Supplementary Note: Sequential substitutions in a minibinder directed at a Clostridium sigma factor

The target is a sigma-70 family RNA polymerase sigma factor from Clostridium.

Target sequence: MNTNDEFRRVEAMLYNYKNTLAEIKILKRDLEILENDYRGTGAISYEEKTGKTNAFSSEVENEVIKRAEKIQRLKNKIRLKEIEIENIDDAIESLLDDEQLLVKERYFNKKSNKHVANLFNVAEQTACDYKSKVINKLMPLLISNSDYIQK
Starting binder sequence: DALVERIEQQLDENEEEIEEAETEEARQIAETLDAMRRYILRLIRRYRRVREEGGSGEDEEEAERLRARIRRMFMRYQQYMERLRRIEAQ

This is the structural model for those sequences.
């Protein structure tokens, strides 16, 4: 992966920051629903079915396994997204105050480059150059190690 | 734990070399190295906090995740240090 692709990937991560936060909230609600349904309907009724035929008992066991796997996949998905947010938060906190403000306004609040230029009282080209410098600083913090190993 | 302490020590030892960067290209890399140092130090502080206050399996898993990330980020930091040293040798 080249440096332009990494640059755009960082921009996408920042641009989607608030959407990722909202997605985590939705997924946690979905998980809560799944866990309550599993505990109330699936797992408990399994113990009451002693003496049933092997075919019926095997079908119930498969359903319990499928639900547990779905719950685990959802937990893993939530955890990966939470880690992504943590990494972004830590990277932003490593920036200087003006750099943090730029990321917040340009990417989290989706303000125009013109807005950022006015905020910092600079020309639009100067704001664009500053943005690029900030993204370049974030690239080594946010892009995975496997991309660097390619050389 | 010894790995994290060696990383922290090397971050400290490299600060003077980073501050001595003179060319425009070297200074841009130096600024990135400074950001990486602050990021790694934040991870180390969180790692230590989780180790000291944790006692659950979830806390052990979090500590190992942080340790792995600290190691990965330090490897990348070393790559940037090598780039700085090559520019400074020109």
């Amino acid at each position: 992966m080249n440096t332009n692709d990494e640059f755009r990937r960082v921009e996408a991560m920042l641009y989607n920051y608030k959407n990722t936060l909202a997605e985590i909230k939705i997924l946690k609600r979905d998980l809560e629903i799944l866990e309550n349904d599993y505990r109330g309907t699936g797992a408990i009724s399994y113990e009451e079915k002693t003496g049933k035929t092997n075919a019926f008992s095997s079908e119930v066991e498969n359903e319990v396994i499928k639900r547990a796997e779905k719950i685990q996949r959802l937990k893993n998905k939530i955890r990966l997204k939470e880690i992504e947010i943590e990494n972004i938060d830590d990277a932003i906190e490593s920036l200087l105050d003006d750099e943090q403000l730029l990321v917040k306004e340009r990417y989290f609040n989706k303000k125009s480059n013109k807005h950022v230029a006015n905020l910092f009282n600079v020309a639009e080209q100067t704001a664009c150059d500053y943005k690029s410098k900030v993204i370049n600083k974030l690239m080594p913090l946010l892009i995975s190690n496997s991309d660097y190993i390619q050389k | 734990d010894a790995l994290v302490e060696r990383i922290e020590q090397q971050l400290d030892e490299n600060e003077e070399e980073i501050e001595e960067a003179e060319t425009e290209e070297a200074r841009q890399i130096a600024e990135t190295l400074d950001a990486m140092r602050r990021y790694i130090l934040r991870l180390i502080r969180r790692y230590r906090r989780v180790r000291e206050e944790g006692g659950s399996g979830e806390d052990e898993e979090e500590a190992e995740r942080l340790r792995a990330r600290i190691r990965r980020m330090f490897m990348r930091y070393q790559q940037y240090m090598e780039r700085l040293r090559r520019i400074e040798a020109q």

All structures and binding outcomes in this note are computed, not measured.

Mutant 1. The substitutions are p.Glu61Gln/p.Arg76Tyr, both on binder helix 3. In the starting design, Glu61 has no steady target contact, whereas the Arg76 side chain hydrogen-bonds to the backbone of target Pro140 and Ile143 and packs against Pro140. Entry note: the p.Glu61Gln/p.Arg76Tyr variant of this binder is predicted to bind the target less tightly than the current lead, which therefore remains the starting design. Gln61 is still without a steady contact, and Tyr76 packs on target Ile149 instead. The loss of the arginine's backbone hydrogen bonds probably contributes, although the pair is not separated here.

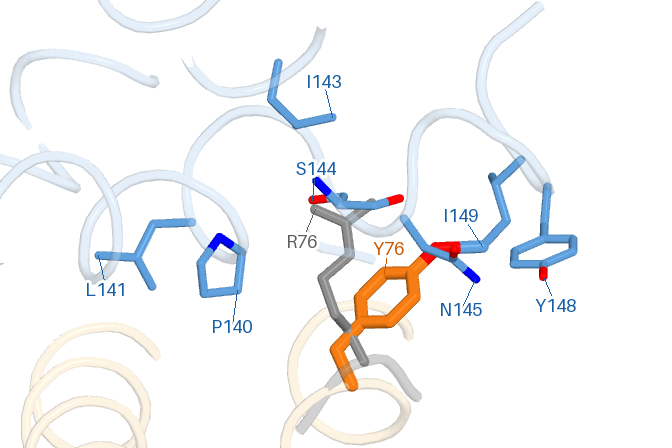
Close-up of p.Arg76Tyr near target Pro140, Ile143 and Ile149, with the old side chain in gray, the new one in orange and the target's residues in blue. Throughout, dashed lines are the polar contacts of just the one model drawn; a bond that most other predictions lack is treated as absent in the text.

Mutant 2. This mutant carries p.Tyr39Phe/p.Glu52Ala on binder helix 2. Tyr39 packs on target Asp90, Ala91 and Leu141; Glu52 touches nothing steadily. It is p.Tyr39Phe/p.Glu52Ala that is being evaluated, and the resulting binder is predicted to be about as tight a binder of the target as the current lead, which is kept. Phe39 preserves all three packing contacts, and its backbone gains a hydrogen bond to target Ser94, while binder Arg76 no longer packs on Pro140. The retained aromatic ring plausibly explains the small effect.

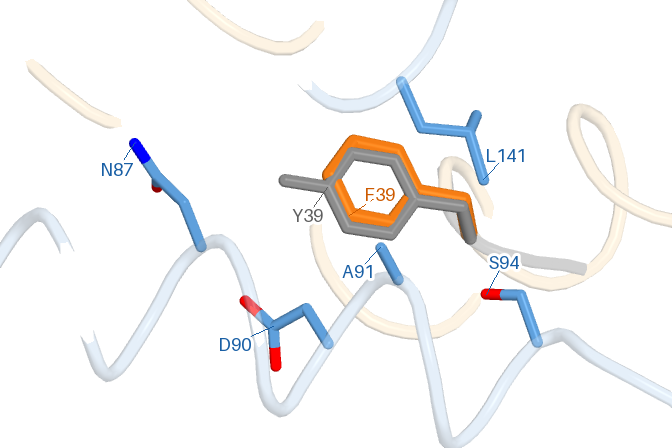
Close-up of p.Tyr39Phe beside target Asp90, Ala91, Ser94 and Leu141.

Mutant 3. The substitution is p.Arg38Tyr on helix 2. Arg38 packs on target Ser94 and its side chain hydrogen-bonds to that residue's backbone. With p.Arg38Tyr in place, the binder is predicted to underperform the current lead by a large margin, and the lead is unchanged. The modelled pose shifts: Tyr38 packs on target Lys104, binder Arg42 gains a salt bridge with Glu93 but no longer packs on it, and binder Arg65 loses its packing on Ile83. Tyrosine lacks arginine's charge and reach, which may be why the original anchoring at Ser94 is not recovered.

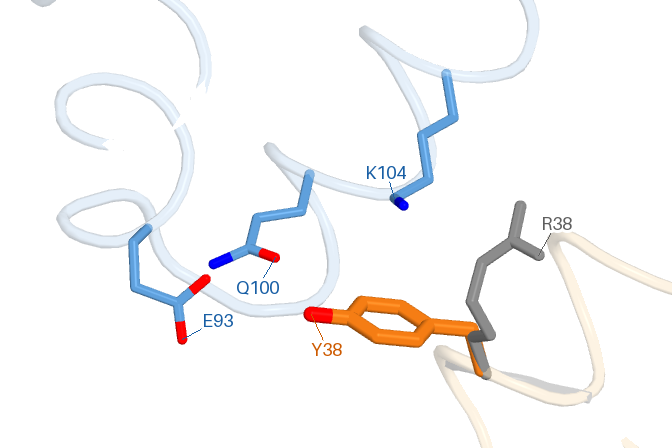
Close-up of p.Arg38Tyr, with the old binder laid onto the new pose, near target Glu93, Gln100 and Lys104.

Mutant 4. Here p.Arg42Tyr alters a helix 2 residue that forms a salt bridge with target Asp90 and packs on Glu93. p.Arg42Tyr yields a binder that, compared to the current lead, is predicted to grip the target far less firmly; the lead stands. No dependable placement emerges for Tyr42, so its new contacts cannot be described. Removing a positive charge from beside two acidic residues is a likely cause.

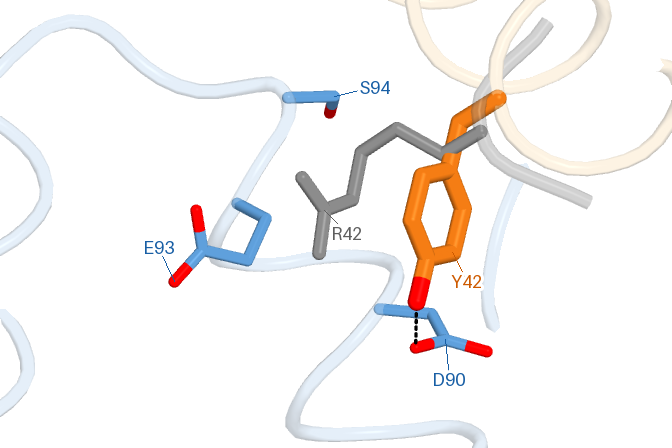
Close-up of p.Arg42Tyr near target Asp90, Glu93 and Ser94.

Mutant 5. The substitution p.Glu31Phe falls on helix 2, where Glu31 forms a salt bridge with target Lys137. Entry note: the p.Glu31Phe variant of this binder is predicted to bind the target much less tightly than the current lead, which is retained. The model gives no reliable position for Phe31. A neutral ring cannot replace the acid's charge pairing with lysine, which probably accounts for some of the loss.

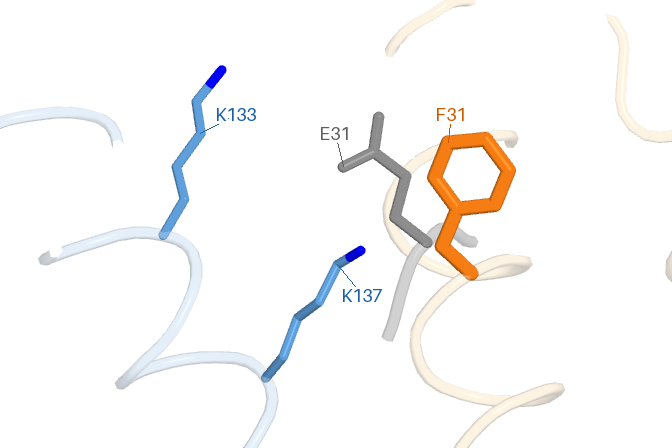
Close-up of p.Glu31Phe near target Lys133 and Lys137.

Mutant 6. This mutant combines p.Glu31Phe/p.Gln79Met. Glu31 again starts from its salt bridge with target Lys137, while Gln79, on helix 3, has no steady contact. It is p.Glu31Phe/p.Gln79Met that is being evaluated, and the resulting binder is predicted to be a much looser binder of the target than the current lead, which does not change. Neither new side chain is placed with confidence. The result resembles that of p.Glu31Phe alone, so the lost acid probably matters here too; the methionine shows no sign of a rescue.

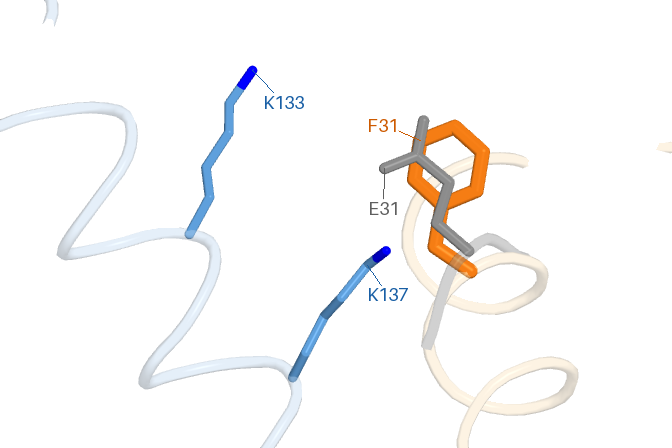
Close-up of p.Glu31Phe, from the mutant that also carries p.Gln79Met, near target Lys133 and Lys137.

Mutant 7. The substitution p.Arg76Phe returns to the helix 3 arginine that hydrogen-bonds to the backbone of target Pro140 and Ile143 and packs on Pro140. With p.Arg76Phe in place, the binder is predicted to underperform the current lead, so the starting design is still carried forward. Phe76 packs on target Ser144. Elsewhere, binder Arg42 packs on Asp90 and binder Arg69 gains a salt bridge with Asp90 but loses its hydrogen bond to the Leu141 backbone. A phenylalanine side chain cannot form the hydrogen bonds that Arg76 made, a plausible reason for the decline.

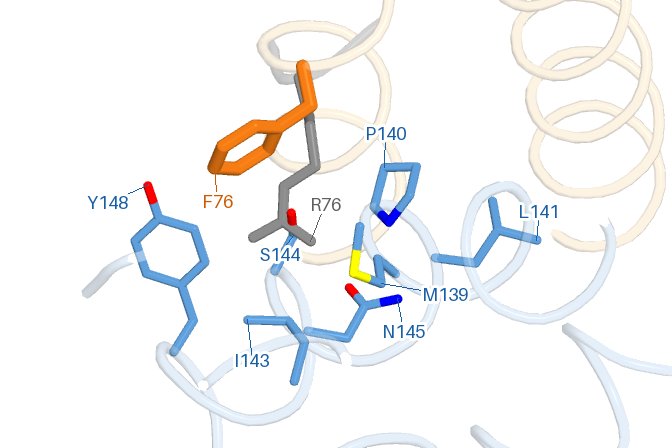
Close-up of p.Arg76Phe near target Pro140, Ile143 and Ser144.

Mutant 8. The substitutions are p.Arg46His/p.Arg72Thr. Arg46, on helix 2, forms salt bridges with target Glu86 and Asp90; Arg72, on helix 3, makes only marginal contact with Asn145. p.Arg46His/p.Arg72Thr yields a binder that, compared to the current lead, is predicted to grip the target about as firmly, and the lead is kept. His46 has no steady contact, and Thr72 remains at the margin of Asn145. The contacts do not explain why losing two salt bridges costs so little.

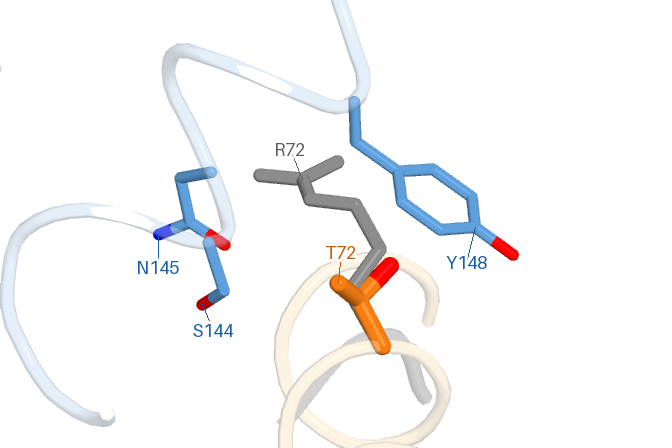
Close-up of p.Arg72Thr near target Ser144, Asn145 and Tyr148.

Mutant 9. The substitution is p.Arg69Met on helix 3. Arg69 packs on and hydrogen-bonds to target Asn87, and its side chain also hydrogen-bonds to the Leu141 backbone. Entry note: the p.Arg69Met variant of this binder is predicted to bind the target about as tightly as the current lead, which is not replaced. Met69 only grazes Asn87, while the backbone of binder Tyr39 gains a hydrogen bond to Ser94. That gain may offset part of the loss.

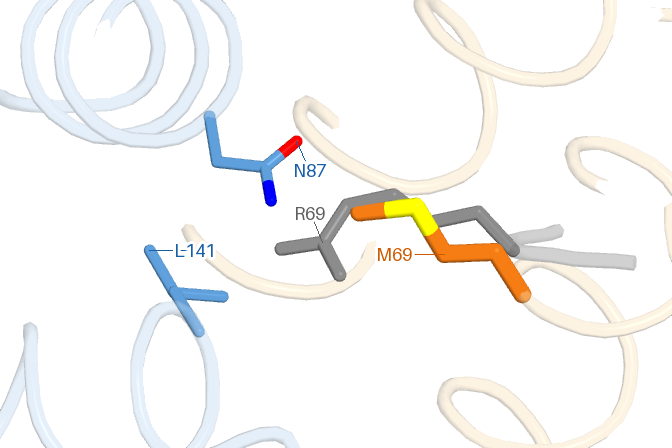
Close-up of p.Arg69Met near target Asn87 and Leu141.

Mutant 10. This mutant carries p.Ala35Gln/p.Arg72Asn. Ala35, on helix 2, lightly touches target Ser94, and Arg72 lightly touches Asn145. It is p.Ala35Gln/p.Arg72Asn that is being evaluated, and the resulting binder is predicted to be a far looser binder of the target than the current lead, which stays in use. Neither replacement has a trustworthy modelled position. The larger glutamine may crowd the helix near Ser94, but the two substitutions are not tested apart.

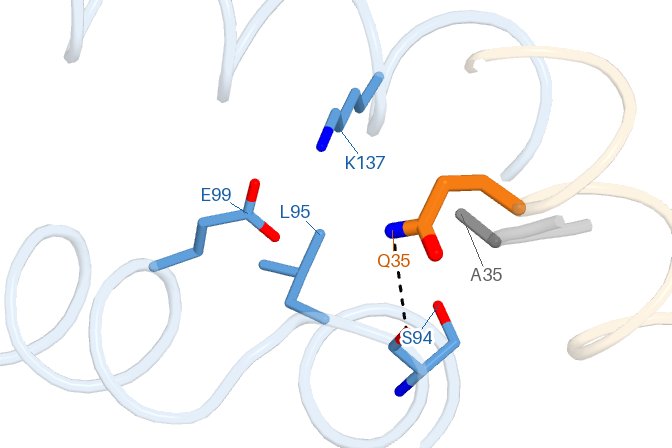
Close-up of p.Ala35Gln near target Ser94, Leu95, Glu99 and Lys137.

Mutant 11. The substitution p.Ala35Thr again starts from the alanine that lightly touches target Ser94. With p.Ala35Thr in place, the binder is predicted to outperform the current lead, and it becomes the new lead. Thr35 packs on Ser94, and the backbone of binder Tyr39 gains a hydrogen bond to the same serine; binder Met73 loses its packing on Leu141. Threonine's modest extra size likely fills space beside Ser94.

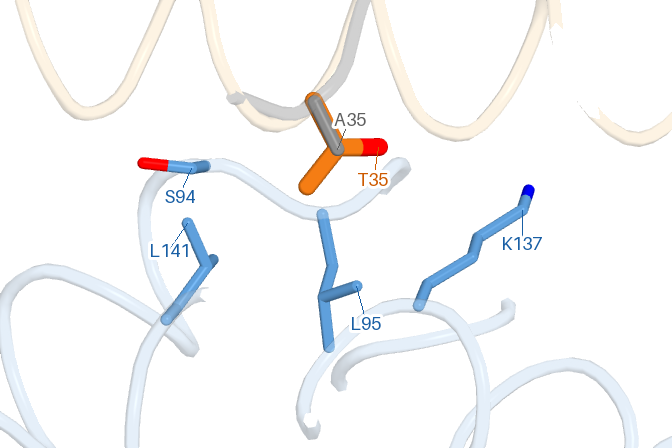
Close-up of p.Ala35Thr near target Ser94, Leu95, Lys137 and Leu141.

Mutant 12. The substitutions p.Tyr39Phe/p.Arg69Gln are added to the Thr35 design. Tyr39 packs on target Asp90, Ala91 and Leu141, with its backbone hydrogen-bonded to Ser94; Arg69 packs on Asn87 and hydrogen-bonds to the Leu141 backbone. p.Tyr39Phe/p.Arg69Gln yields a binder that, compared to the current lead, is predicted to grip the target more firmly, and it takes over as lead. Phe39 keeps every Tyr39 contact, Gln69 hydrogen-bonds to Asn87, and binder Tyr80 gains packing on Tyr148. The amide of glutamine suits a polar partner such as asparagine, but the gain cannot be assigned to either substitution.

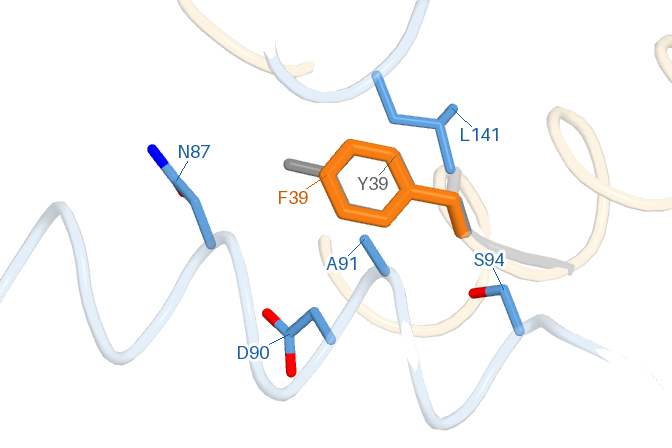
Close-up of p.Tyr39Phe, from the mutant that also carries p.Arg69Gln, near target Asn87, Asp90, Ala91, Ser94 and Leu141.

Mutant 13. The substitution is p.Arg76Lys. In this lead, the Arg76 side chain hydrogen-bonds to the backbone of target Pro140, Ile143 and Ser144 and packs on Tyr148. Entry note: the p.Arg76Lys variant of this binder is predicted to bind the target about as tightly as the current lead, which is retained. Lys76 keeps the hydrogen bonds to the Pro140 and Ile143 backbone but not the other contacts. Its preserved charge and hydrogen-bonding ability probably explain the tolerance.

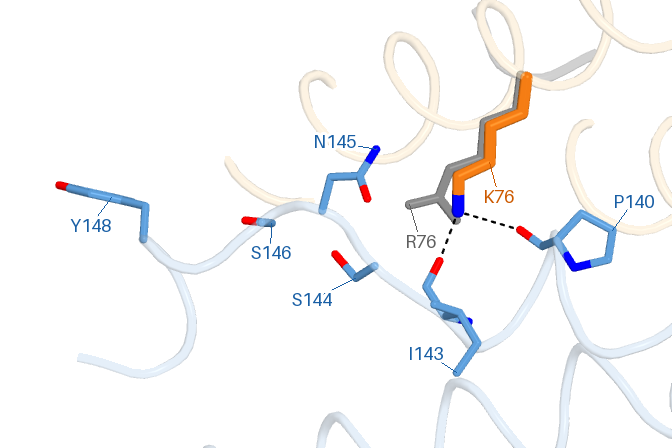
Close-up of p.Arg76Lys near target Pro140, Ile143, Ser144 and Tyr148.

Mutant 14. This mutant carries p.Leu43Tyr/p.Met73Leu. Leu43, on helix 2, lightly touches target Asp90; Met73, on helix 3, lightly touches Pro140 and Leu141. It is p.Leu43Tyr/p.Met73Leu that is being evaluated, and the resulting binder is predicted to be a looser binder of the target than the current lead, which is unchanged. Tyr43 packs on Asp90 and hydrogen-bonds to Asn87, while Leu73 keeps the same light contacts. These added contacts do not explain the decline.

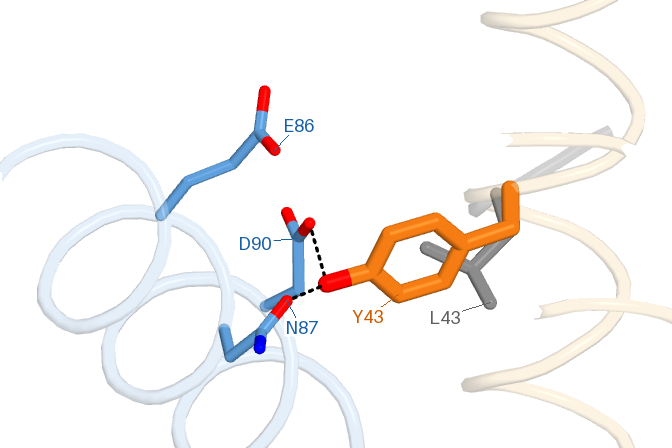
Close-up of p.Leu43Tyr near target Glu86, Asn87 and Asp90.

Mutant 15. The substitutions are p.Met36Leu/p.Arg38Ile on helix 2. Met36 packs on target Pro140 and Leu141; Arg38 packs on Ser94 and hydrogen-bonds to its backbone. With p.Met36Leu/p.Arg38Ile in place, the binder is predicted to underperform the current lead by a wide margin, and the lead is kept. Neither new side chain settles into a reliable position. Isoleucine cannot supply arginine's side-chain hydrogen bond, a likely contributor, but the share due to Leu36 is unknown.

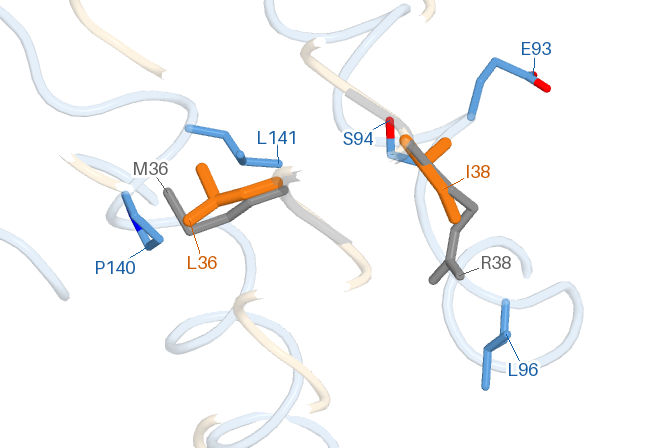
Close-up of p.Met36Leu/p.Arg38Ile, laid onto the earlier design's pose, near target Ser94, Pro140 and Leu141.

Mutant 16. This mutant carries p.Glu31Pro/p.Met73Arg. Glu31 now forms salt bridges with target Lys133 and Lys137, and Met73 lightly touches Pro140 and Leu141. p.Glu31Pro/p.Met73Arg yields a binder that, compared to the current lead, is predicted to grip the target far less firmly; the lead persists. Neither replacement is confidently placed. Proline removes the acid and is poorly suited to a helix, so it may do much of the harm, though Arg73 is not isolated.

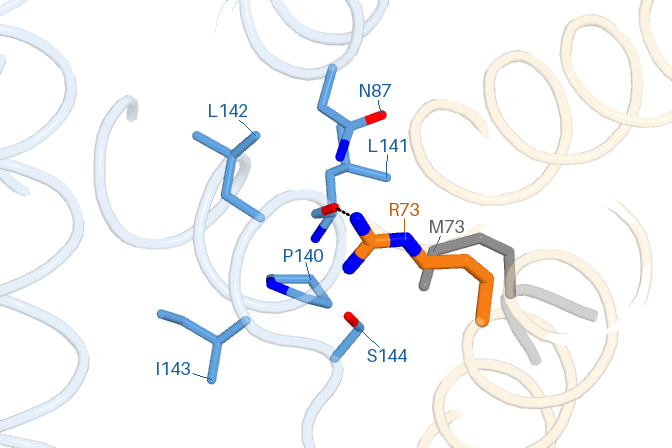
Close-up of p.Met73Arg near target Asn87, Pro140, Leu141 and Ile143.

Mutant 17. The substitution is p.Phe39His. Phe39 packs on target Asp90, Ala91 and Leu141, and its backbone hydrogen-bonds to Ser94. Entry note: the p.Phe39His variant of this binder is predicted to bind the target less tightly than the current lead, which is retained. His39 keeps all of these contacts; binder Arg76 gains packing on Pro140, and binder Tyr80 loses packing on Tyr148. Histidine's greater polarity may suit the contact with Ala91 and Leu141 less well.

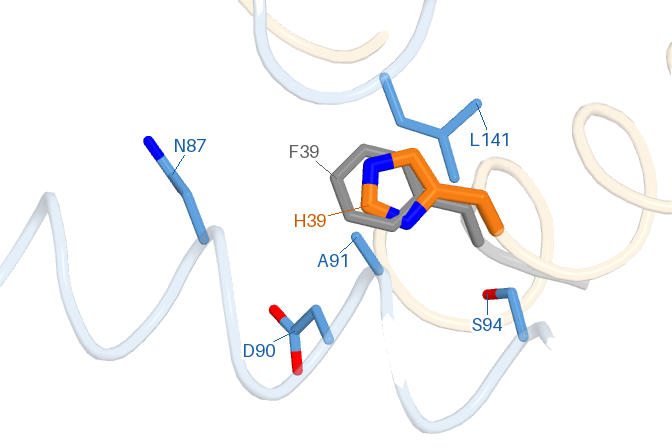
Close-up of p.Phe39His near target Asp90, Ala91, Ser94 and Leu141.

Mutant 18. The substitution p.Phe39Trp starts from the same Phe39 contacts. It is p.Phe39Trp that is being evaluated, and the resulting binder is predicted to be a far looser binder of the target than the current lead, which is not displaced. Trp39 packs on target Asn87, Asp90, Ala91, Leu141 and Asn145. Yet binder Arg42 exchanges its Asp90 salt bridge for hydrogen bonds to the Asp90 backbone and to Ser94, and binder Glu62 loses its salt bridge with Arg79. Tryptophan's extra bulk probably disturbs neighboring contacts.

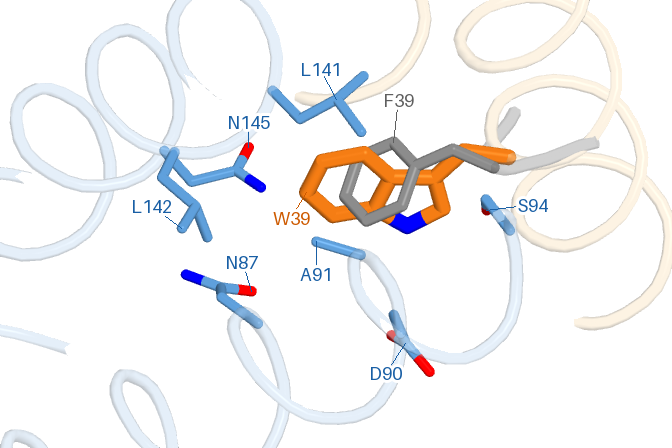
Close-up of p.Phe39Trp near target Asn87, Asp90, Ala91, Leu141 and Asn145.

The overall best design is mutant 12, which carries p.Ala35Thr/p.Tyr39Phe/p.Arg69Gln relative to the start and is predicted to bind far more tightly than the starting design.

Final binder sequence: DALVERIEQQLDENEEEIEEAETEEARQIAETLDTMRRFILRLIRRYRRVREEGGSGEDEEEAERLRAQIRRMFMRYQQYMERLRRIEAQ

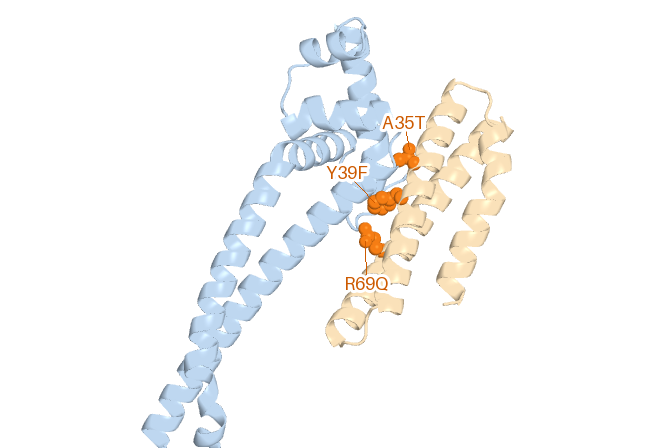
The whole final complex, with the target in pale blue, the binder in pale orange and the side chains that differ from the start as orange spheres.

What this target wants from a binder. The predictions favor a helix 2 that matches charge along its length: an acid at position 31 facing target Lys133 and Lys137, and arginine at 42 facing Asp90 and Glu93. Arginine at 38 also appears important for reaching the Ser94 backbone, since both variants lacking it fall sharply, though one also changes Met36. Position 35 favors a small side chain: threonine helps, while glutamine fares badly alongside a second substitution. Position 39 favors a flat aromatic ring of moderate size, with phenylalanine or tyrosine preferable to histidine and, especially, tryptophan.

On helix 3, position 76 favors a positively charged side chain that can reach the backbone at Pro140 and Ile143; lysine serves about as well as arginine, while the aromatic replacements weaken predicted binding. Position 69 is more permissive: methionine is tolerated, and glutamine belongs to the best design, though its own contribution is unresolved. Position 46 also seems tolerant, but histidine is tested there only in a pair. The predictions advise against removing the charges at 31, 38 and 42, placing proline at 31, or adding bulk at 39, and they show that more contacts alone do not ensure tighter predicted binding.